Designing a minibinder against a DUF1801 protein from Myroides pelagicus

A proline, set in a loop between an asparagine and a pair of leucines, is the landmark of this site. Beside it lie a second loop and a helix bearing valines, an isoleucine and glutamates. The target is a DUF1801 domain-containing protein from Myroides pelagicus, and the binder is a helical miniprotein of 65 residues.

Target sequence: MSELDNYYLKKEEPLRGCLLSLRKLILKQDKQVWETTKWGGPCFMYRNRMFCFLAIDKKSKNPYLLLVEGNRLTNPLLETGNRTRMKSYPVALEEDIAVVIVEEIIQEALALYWNGIVSTK

Starting binder: MTALEKIGSRFPKEAWEALLNSPSFQRTMRRADPAERKRDAIIYIKAEARKHGVHLSPEELEAVP

Predicted structure:
């Protein structure tokens, strides 16, 4: 069992199920998306570039997606906080995952790489 | 006045218009399933309310078409 699998399986419900669902949604958007560990948490790569992190907010205990090129994205649900480049999408554990919204956010982010706005190998 | 017009009057004009004109919100409002459309439209409206310190009651949210 990988270090990444163990990261997810250590979490208690409902957090574990929510994180696993978000993981699946991200990985399914393109066959060149893959997952690694960075800074102790899941990092999603497109080819050789980081594009999205999956993290847990220390205060609310809710998960969030962190989009690396967030300042190039337009979805109004993305939040800047104190960041200059990256933006977040918060996920409320008490609610069902808004699958269409998550997929649209990930697709917009990946389009930056598909279209060469962000260089990849 | 429609429910969306009543809700929108609680926001800065430019912010509300930007939300309504956003491609993602427009795609949401064009979905065929009314329940899915309303559920996701409420997500956008709540997020906008949070940005601007606008409080929306459960009754106001239920009125979203």
């Amino acid at each position: 069992m990988s270090e990444l699998d163990n990261y997810y399986l250590k979490k208690e419900e409902p957090l574990r199920g929510c994180l696993l669902s978000l993981r699946k949604l991200i990985l399914k958007q393109d066959k060149q998306v893959w997952e690694t560990t960075k800074w102790g948490g899941p990092c999603f790569m497109y080819r050789n570039r980081m594009f999205c992190f999956l993290a847990i907010d220390k205060k609310s205990k809710n998960p969030y997606l962190l989009l690396v090129e967030g300042n190039r994205l337009t979805n109004p649900l993305l939040e800047t906080g104190n960041r200059t480049r990256m933006k977040s999408y918060p996920v409320a554990l008490e609610e069902d995952i808004a699958v269409v919204i998550v997929e649209e956010i990930i697709q917009e982010a990946l389009a930056l790489y598909w279209n060469g706005i962000v260089s990849t190998k | 006045m429609t429910a969306l017009e009543k809700i929108g009057s609680r926001f800065p004009k430019e912010a509300w218009e930007a939300l309504l004109n956003s491609p993602s919100f427009q795609r949401t409002m064009r979905r065929a399933d009314p329940a899915e459309r309303k559920r996701d439209a409420i997500i956008y409206i709540k997020a906008e309310a949070r940005k601007h310190g606008v409080h929306l009651s459960p009754e106001e949210l239920e009125a979203v078409p």

All structures and effects described here come from computation, with none measured in the laboratory. Each trial makes one or more swaps in the binder and is compared with the reference, the best design up to that point.

(1) R27F is predicted to be harmful. Arg27, in the binder's third helix, forms a salt bridge with the target's Glu104, and with phenylalanine there the binder has no reliable placement. An uncharged ring cannot pair with a carboxylate, which may explain the loss.

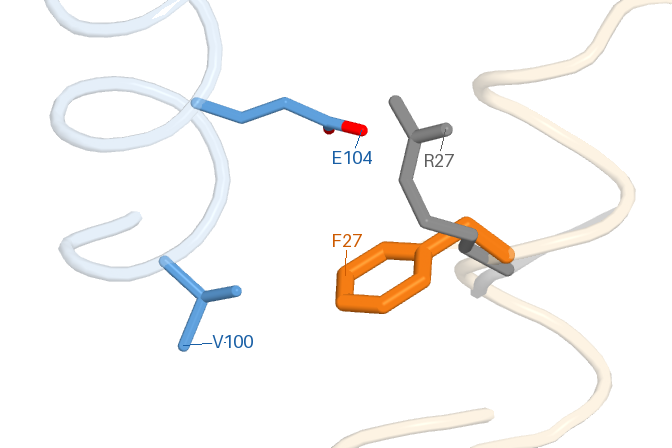
R27F beside the target's Val100 and Glu104, with the old side chain gray, the new one orange and target residues blue. In every panel, a dashed line is a polar contact in that particular model; the text goes by what most predictions agree on, which may be fewer bonds.

(2) R31F gives a far poorer predicted binder. Arg31, a turn further along the same helix, rests against the target's Val100. A ring might seem a good partner for valine, but the complex becomes uncertain, suggesting that arginine supplies more than a nonpolar stem.

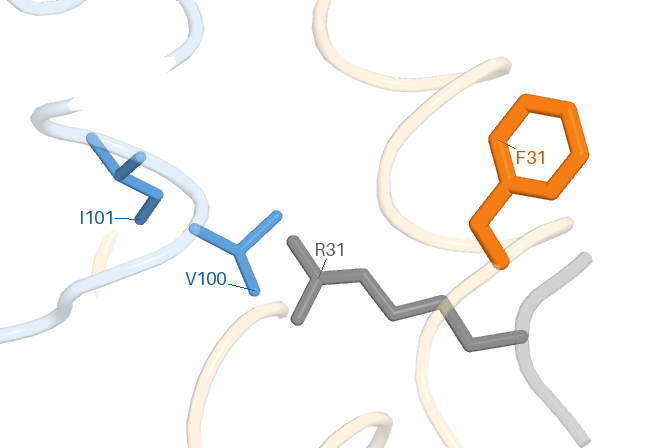
R31F, with the variant laid onto the earlier pose, near the target's Val100 and Ile101.

(3) With R27K, the design is a poorer predicted binder. Lysine keeps the positive charge that Arg27 offers the target's Glu104, yet no dependable binding mode emerges. Arginine's longer reach and flat, hydrogen-bonding tip may matter as well as its charge.

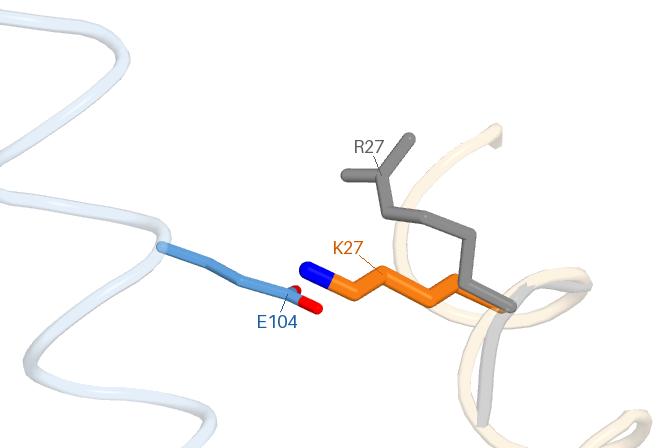
R27K, with the variant laid onto the earlier pose, near the target's Glu104.

(4) R31I is predicted to be very harmful. Where Arg31 lay against the target's Val100, isoleucine leaves the docking unresolved. Like phenylalanine, it offers hydrophobic surface without arginine's flexible length or charge, and either could be what is missed.

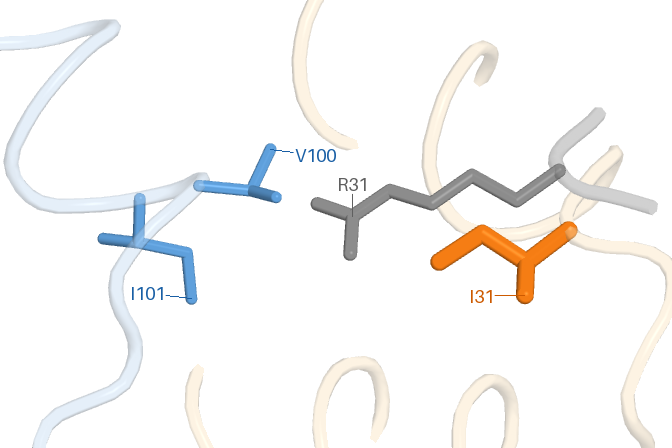
R31I near the target's Val100 and Ile101.

(5) S24A is predicted to be helpful and enters the reference. Ser24, in the binder's third helix, only grazes the target's Asn75, Pro76 and Glu104, while alanine stays in light contact with Asn75 and Pro76. These contacts explain little, though alanine's preference for helices may contribute.

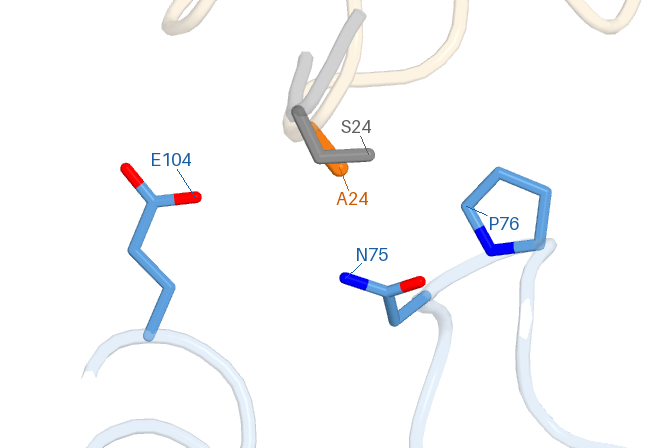
S24A with the target's Asn75, Pro76 and Glu104.

(6) I43E yields a much poorer predicted binder. Ile43, in the binder's fourth helix, nestles against the target's Leu77 and Ile101, and the glutamate variant cannot be placed with confidence. Burying a charge between these nonpolar side chains is probably costly, especially on a target already rich in acids.

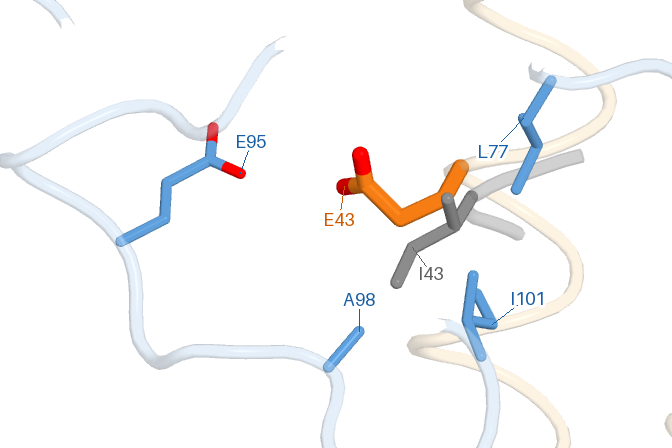
I43E among the target's Leu77, Glu95, Ala98 and Ile101.

(7) I43L+Y44L is predicted to be strongly harmful. In the reference, Ile43 and Tyr44 both cover the target's Leu77 and Ile101, and Tyr44 also meets Pro76 and hydrogen-bonds to Asn75. The leucine pair gives no convincing complex. Hydrophobicity alone seems insufficient, although the damage cannot be assigned to either swap.

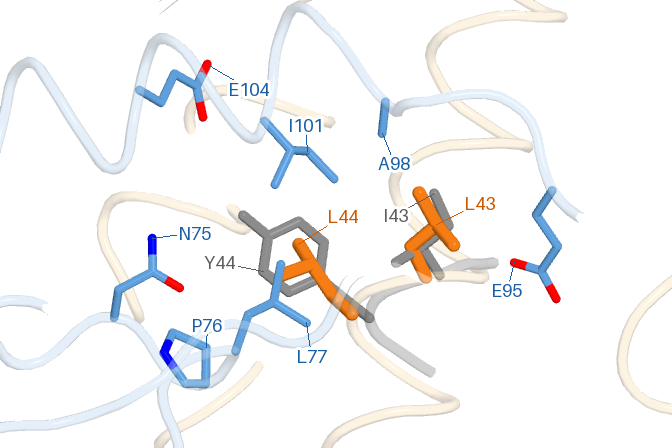
I43L+Y44L with the target's Asn75, Pro76, Leu77, Glu95, Ala98, Ile101 and Glu104.

(8) A41L makes a better predicted binder and is carried forward with Ala24. Position 41 lies in the binder's fourth helix, and neither alanine nor leucine there keeps in contact with the target. The interface does not account for the gain; firmer packing within the binder is one possibility.

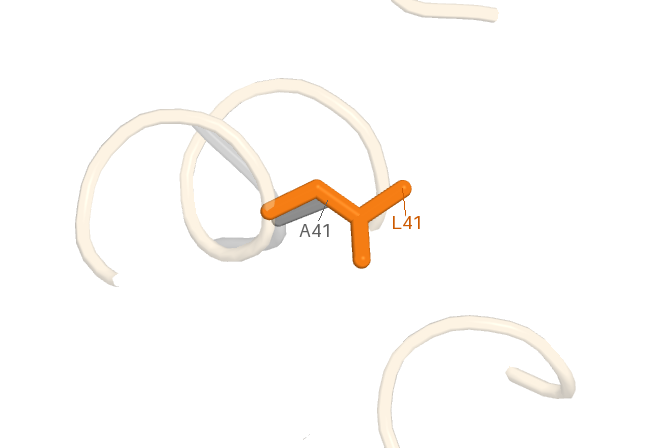
A41L, with no target residue close enough to be drawn.

(9) A24S is predicted to be harmful, so the alanine stays. Restoring serine adds a faint touch on the target's Glu104 to those on Asn75 and Pro76. The result mirrors trial 5: the hydroxyl has no steady hydrogen-bond partner on the target in this setting and appears to earn nothing.

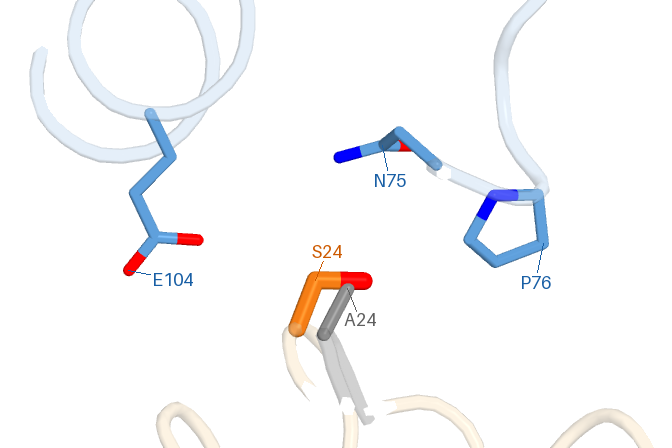
A24S with the target's Asn75, Pro76 and Glu104.

(10) Y44W produces a far poorer predicted binder. Tyr44 spans the target's Pro76, Leu77 and Ile101 and hydrogen-bonds to Asn75, whereas tryptophan leaves the binder's position in doubt. The larger ring system lacks the hydroxyl and may fit badly between loop and helix.

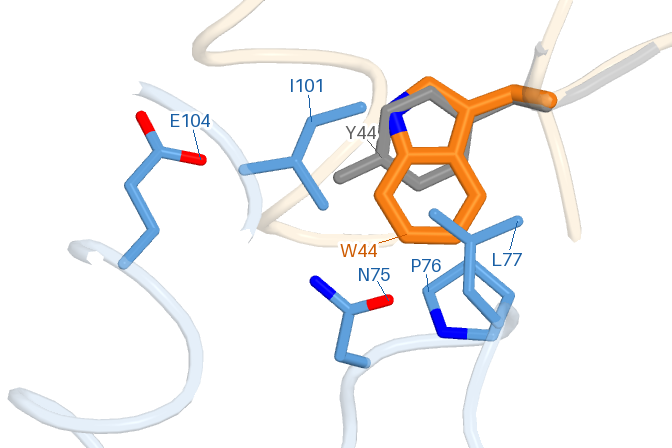
Y44W, with the variant laid onto the earlier pose, near the target's Asn75, Pro76, Leu77, Ile101 and Glu104.

(11) T28V+D40Y is predicted to be very harmful. Position 28, in the binder's third helix, has no lasting target contact as either threonine or valine. In the fourth helix, Asp40 touches only the target's Ile101, while tyrosine extends over Ala98 and Val100 too, and the binder's Arg39 gains a hydrogen bond to the backbone of the target's Asp96. The added contacts do not explain the decline, and neither swap can be singled out.

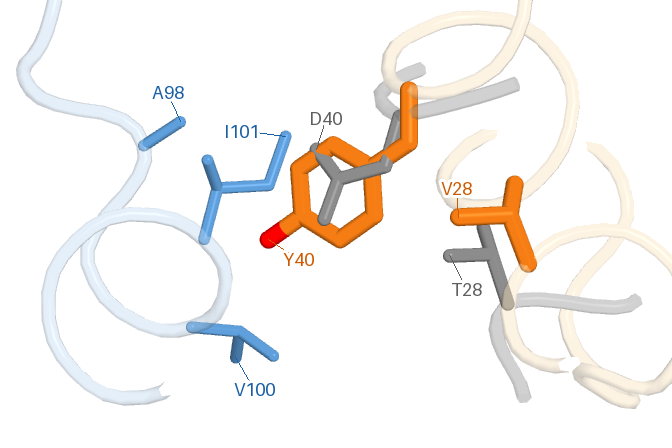
T28V+D40Y with the target's Ala98, Val100 and Ile101.

(12) I43E, now tried with Leu41 present, again gives a much poorer predicted binder. Exchanging the isoleucine that meets the target's Leu77 and Ile101 once more leaves no trustworthy complex, reinforcing the inference that this patch rejects an acid.

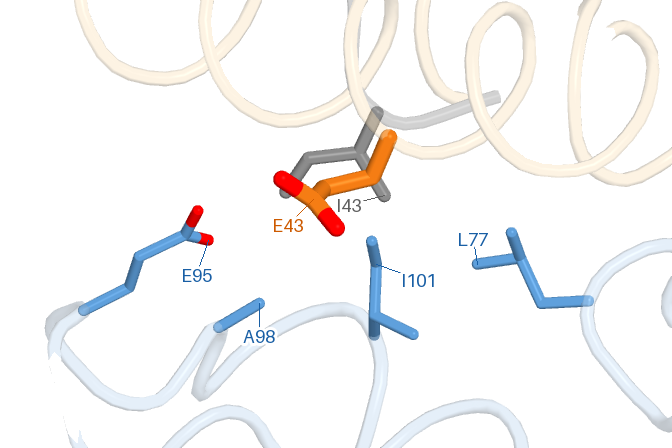
I43E near the target's Leu77, Glu95, Ala98 and Ile101.

(13) A24S+D40Y is predicted to be helpful, and both swaps join the reference. Where Ala24 only brushed the target's loop, Ser24 now hydrogen-bonds to Asn75 and leans on Glu104, while the binder's Tyr44 gives up its bond to Asn75. Tyr40 widens the aspartate's contact with Ile101 to include the target's Ala98 and Val100, and hydrogen-bonds to the backbone of Val99 and Val100. The binder's Arg39 also settles against the target's Asp96 and bonds to its backbone. Tyrosine plausibly suits a nonpolar surface bordered by available backbone groups. Both swaps have appeared in unfavorable trials, however, so their value seems to depend on context, and the credit belongs to the pair.

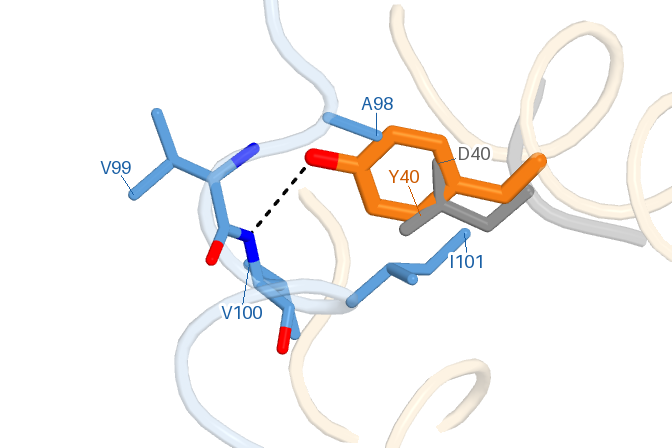
D40Y with the target's Ala98, Val99, Val100 and Ile101.

(14) With Y40I+Y44I, the design is a far poorer predicted binder. It adopts a different pose, in which Ile40 leaves the target's helix for Pro76 and Leu77. Ile44 merely skims Leu77 and Ile101, where Tyr44 sat closely. Short, branched side chains probably cannot replace the reach of the rings and the backbone bonds of Tyr40, though the two effects are not separated.

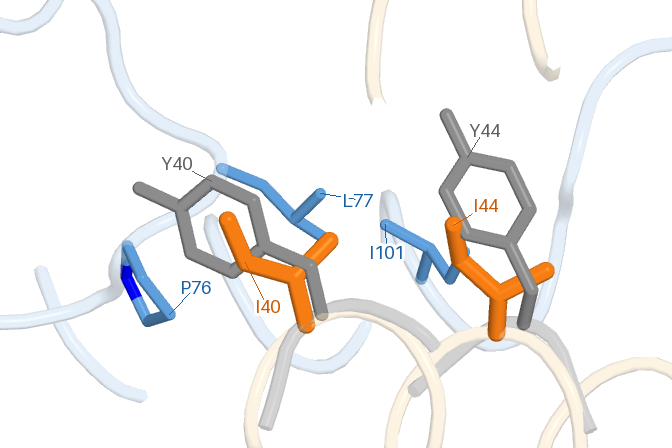
Y40I+Y44I, with the old binder laid onto the new pose, near the target's Pro76, Leu77 and Ile101.

(15) R31L is predicted to be strongly harmful. In this reference Arg31 both lies against the target's Val100 and forms a salt bridge with Glu104, while leucine holds no steady contact. The binder shifts, and its Arg27, Arg39 and Tyr40 lose their packing against the target's Glu104, Asp96 and Ala98, respectively. Together with the phenylalanine and isoleucine results, this suggests that a long, charged side chain helps hold the pose.

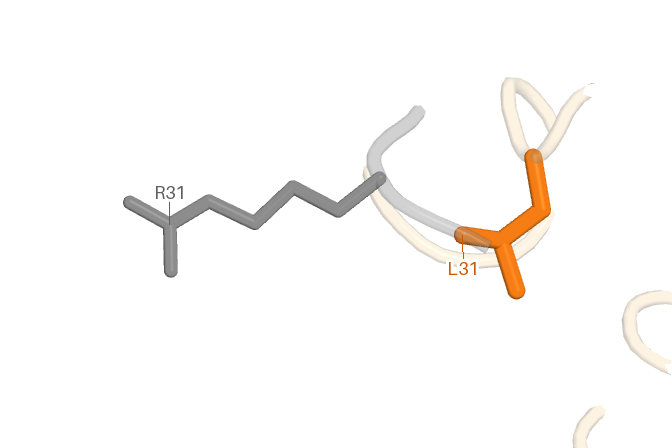
R31L, with the old binder laid onto the new pose and no target residue close enough to be drawn.

(16) Y40G leaves a much poorer predicted binder. The packing against the target's Ala98, Val100 and Ile101 disappears along with the backbone hydrogen bonds, and in a new pose Gly40 only grazes Pro76 and Leu77. This single swap supports an anchoring role for Tyr40, although glycine may also loosen the binder's helix.

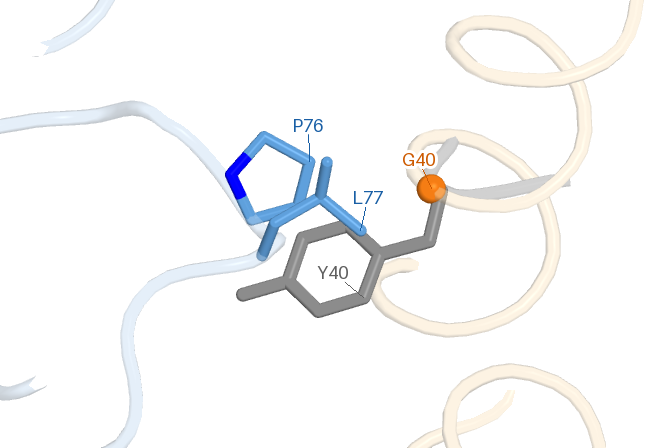
Y40G, with the old binder laid onto the new pose, near the target's Pro76 and Leu77.

The best design overall is that of trial 13, a far better predicted binder than the start, with a confidently modelled interface. Since position 24 has returned to serine, its net change is D40Y+A41L.

Final binder: MTALEKIGSRFPKEAWEALLNSPSFQRTMRRADPAERKRYLIIYIKAEARKHGVHLSPEELEAVP

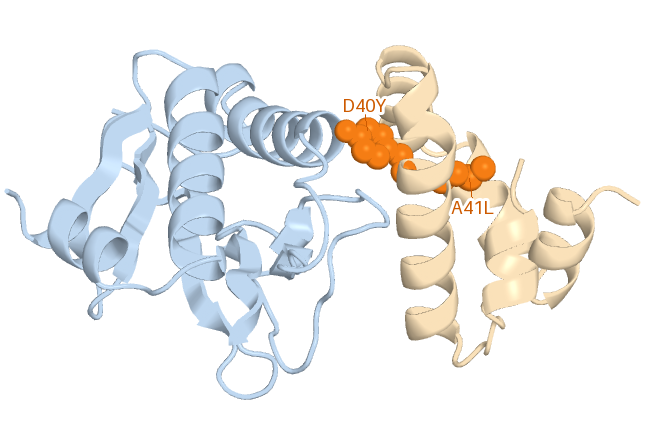
The final complex, with the target pale blue, the binder pale orange and the side chains that differ from the start shown as orange spheres.

For this target, the predictions favor a closely fitted hydrophobic center, with the binder's Ile43 and Tyr44 covering the target's Leu77 and Ile101, and Tyr44 also reaching Pro76. Beside them, the binder's Tyr40 combines a ring against Ala98, Val100 and Ile101 with hydrogen bonds to the target's backbone. Its gain is seen in company with the binder's Ser24, which bonds to the target's Asn75, and Thr28, which now touches Ile101. Arginines are favored at binder positions 27 and 31, where both pair with the target's Glu104 and Arg27 also reaches Glu108. Leucine is preferred to alanine at binder position 41, away from the interface.

The surrounding contacts are untested by swaps: the binder's Leu19, Ser22 and Lys51 meet the target's Pro76, Arg39 meets Asp96, and Arg50 pairs with Glu79. Within the binder, the predictions argue against phenylalanine or even lysine at 27, hydrophobic replacements at 31, an acid at 43, tryptophan at 44, glycine at 40, and paired aliphatic swaps at 43 and 44 or at 40 and 44.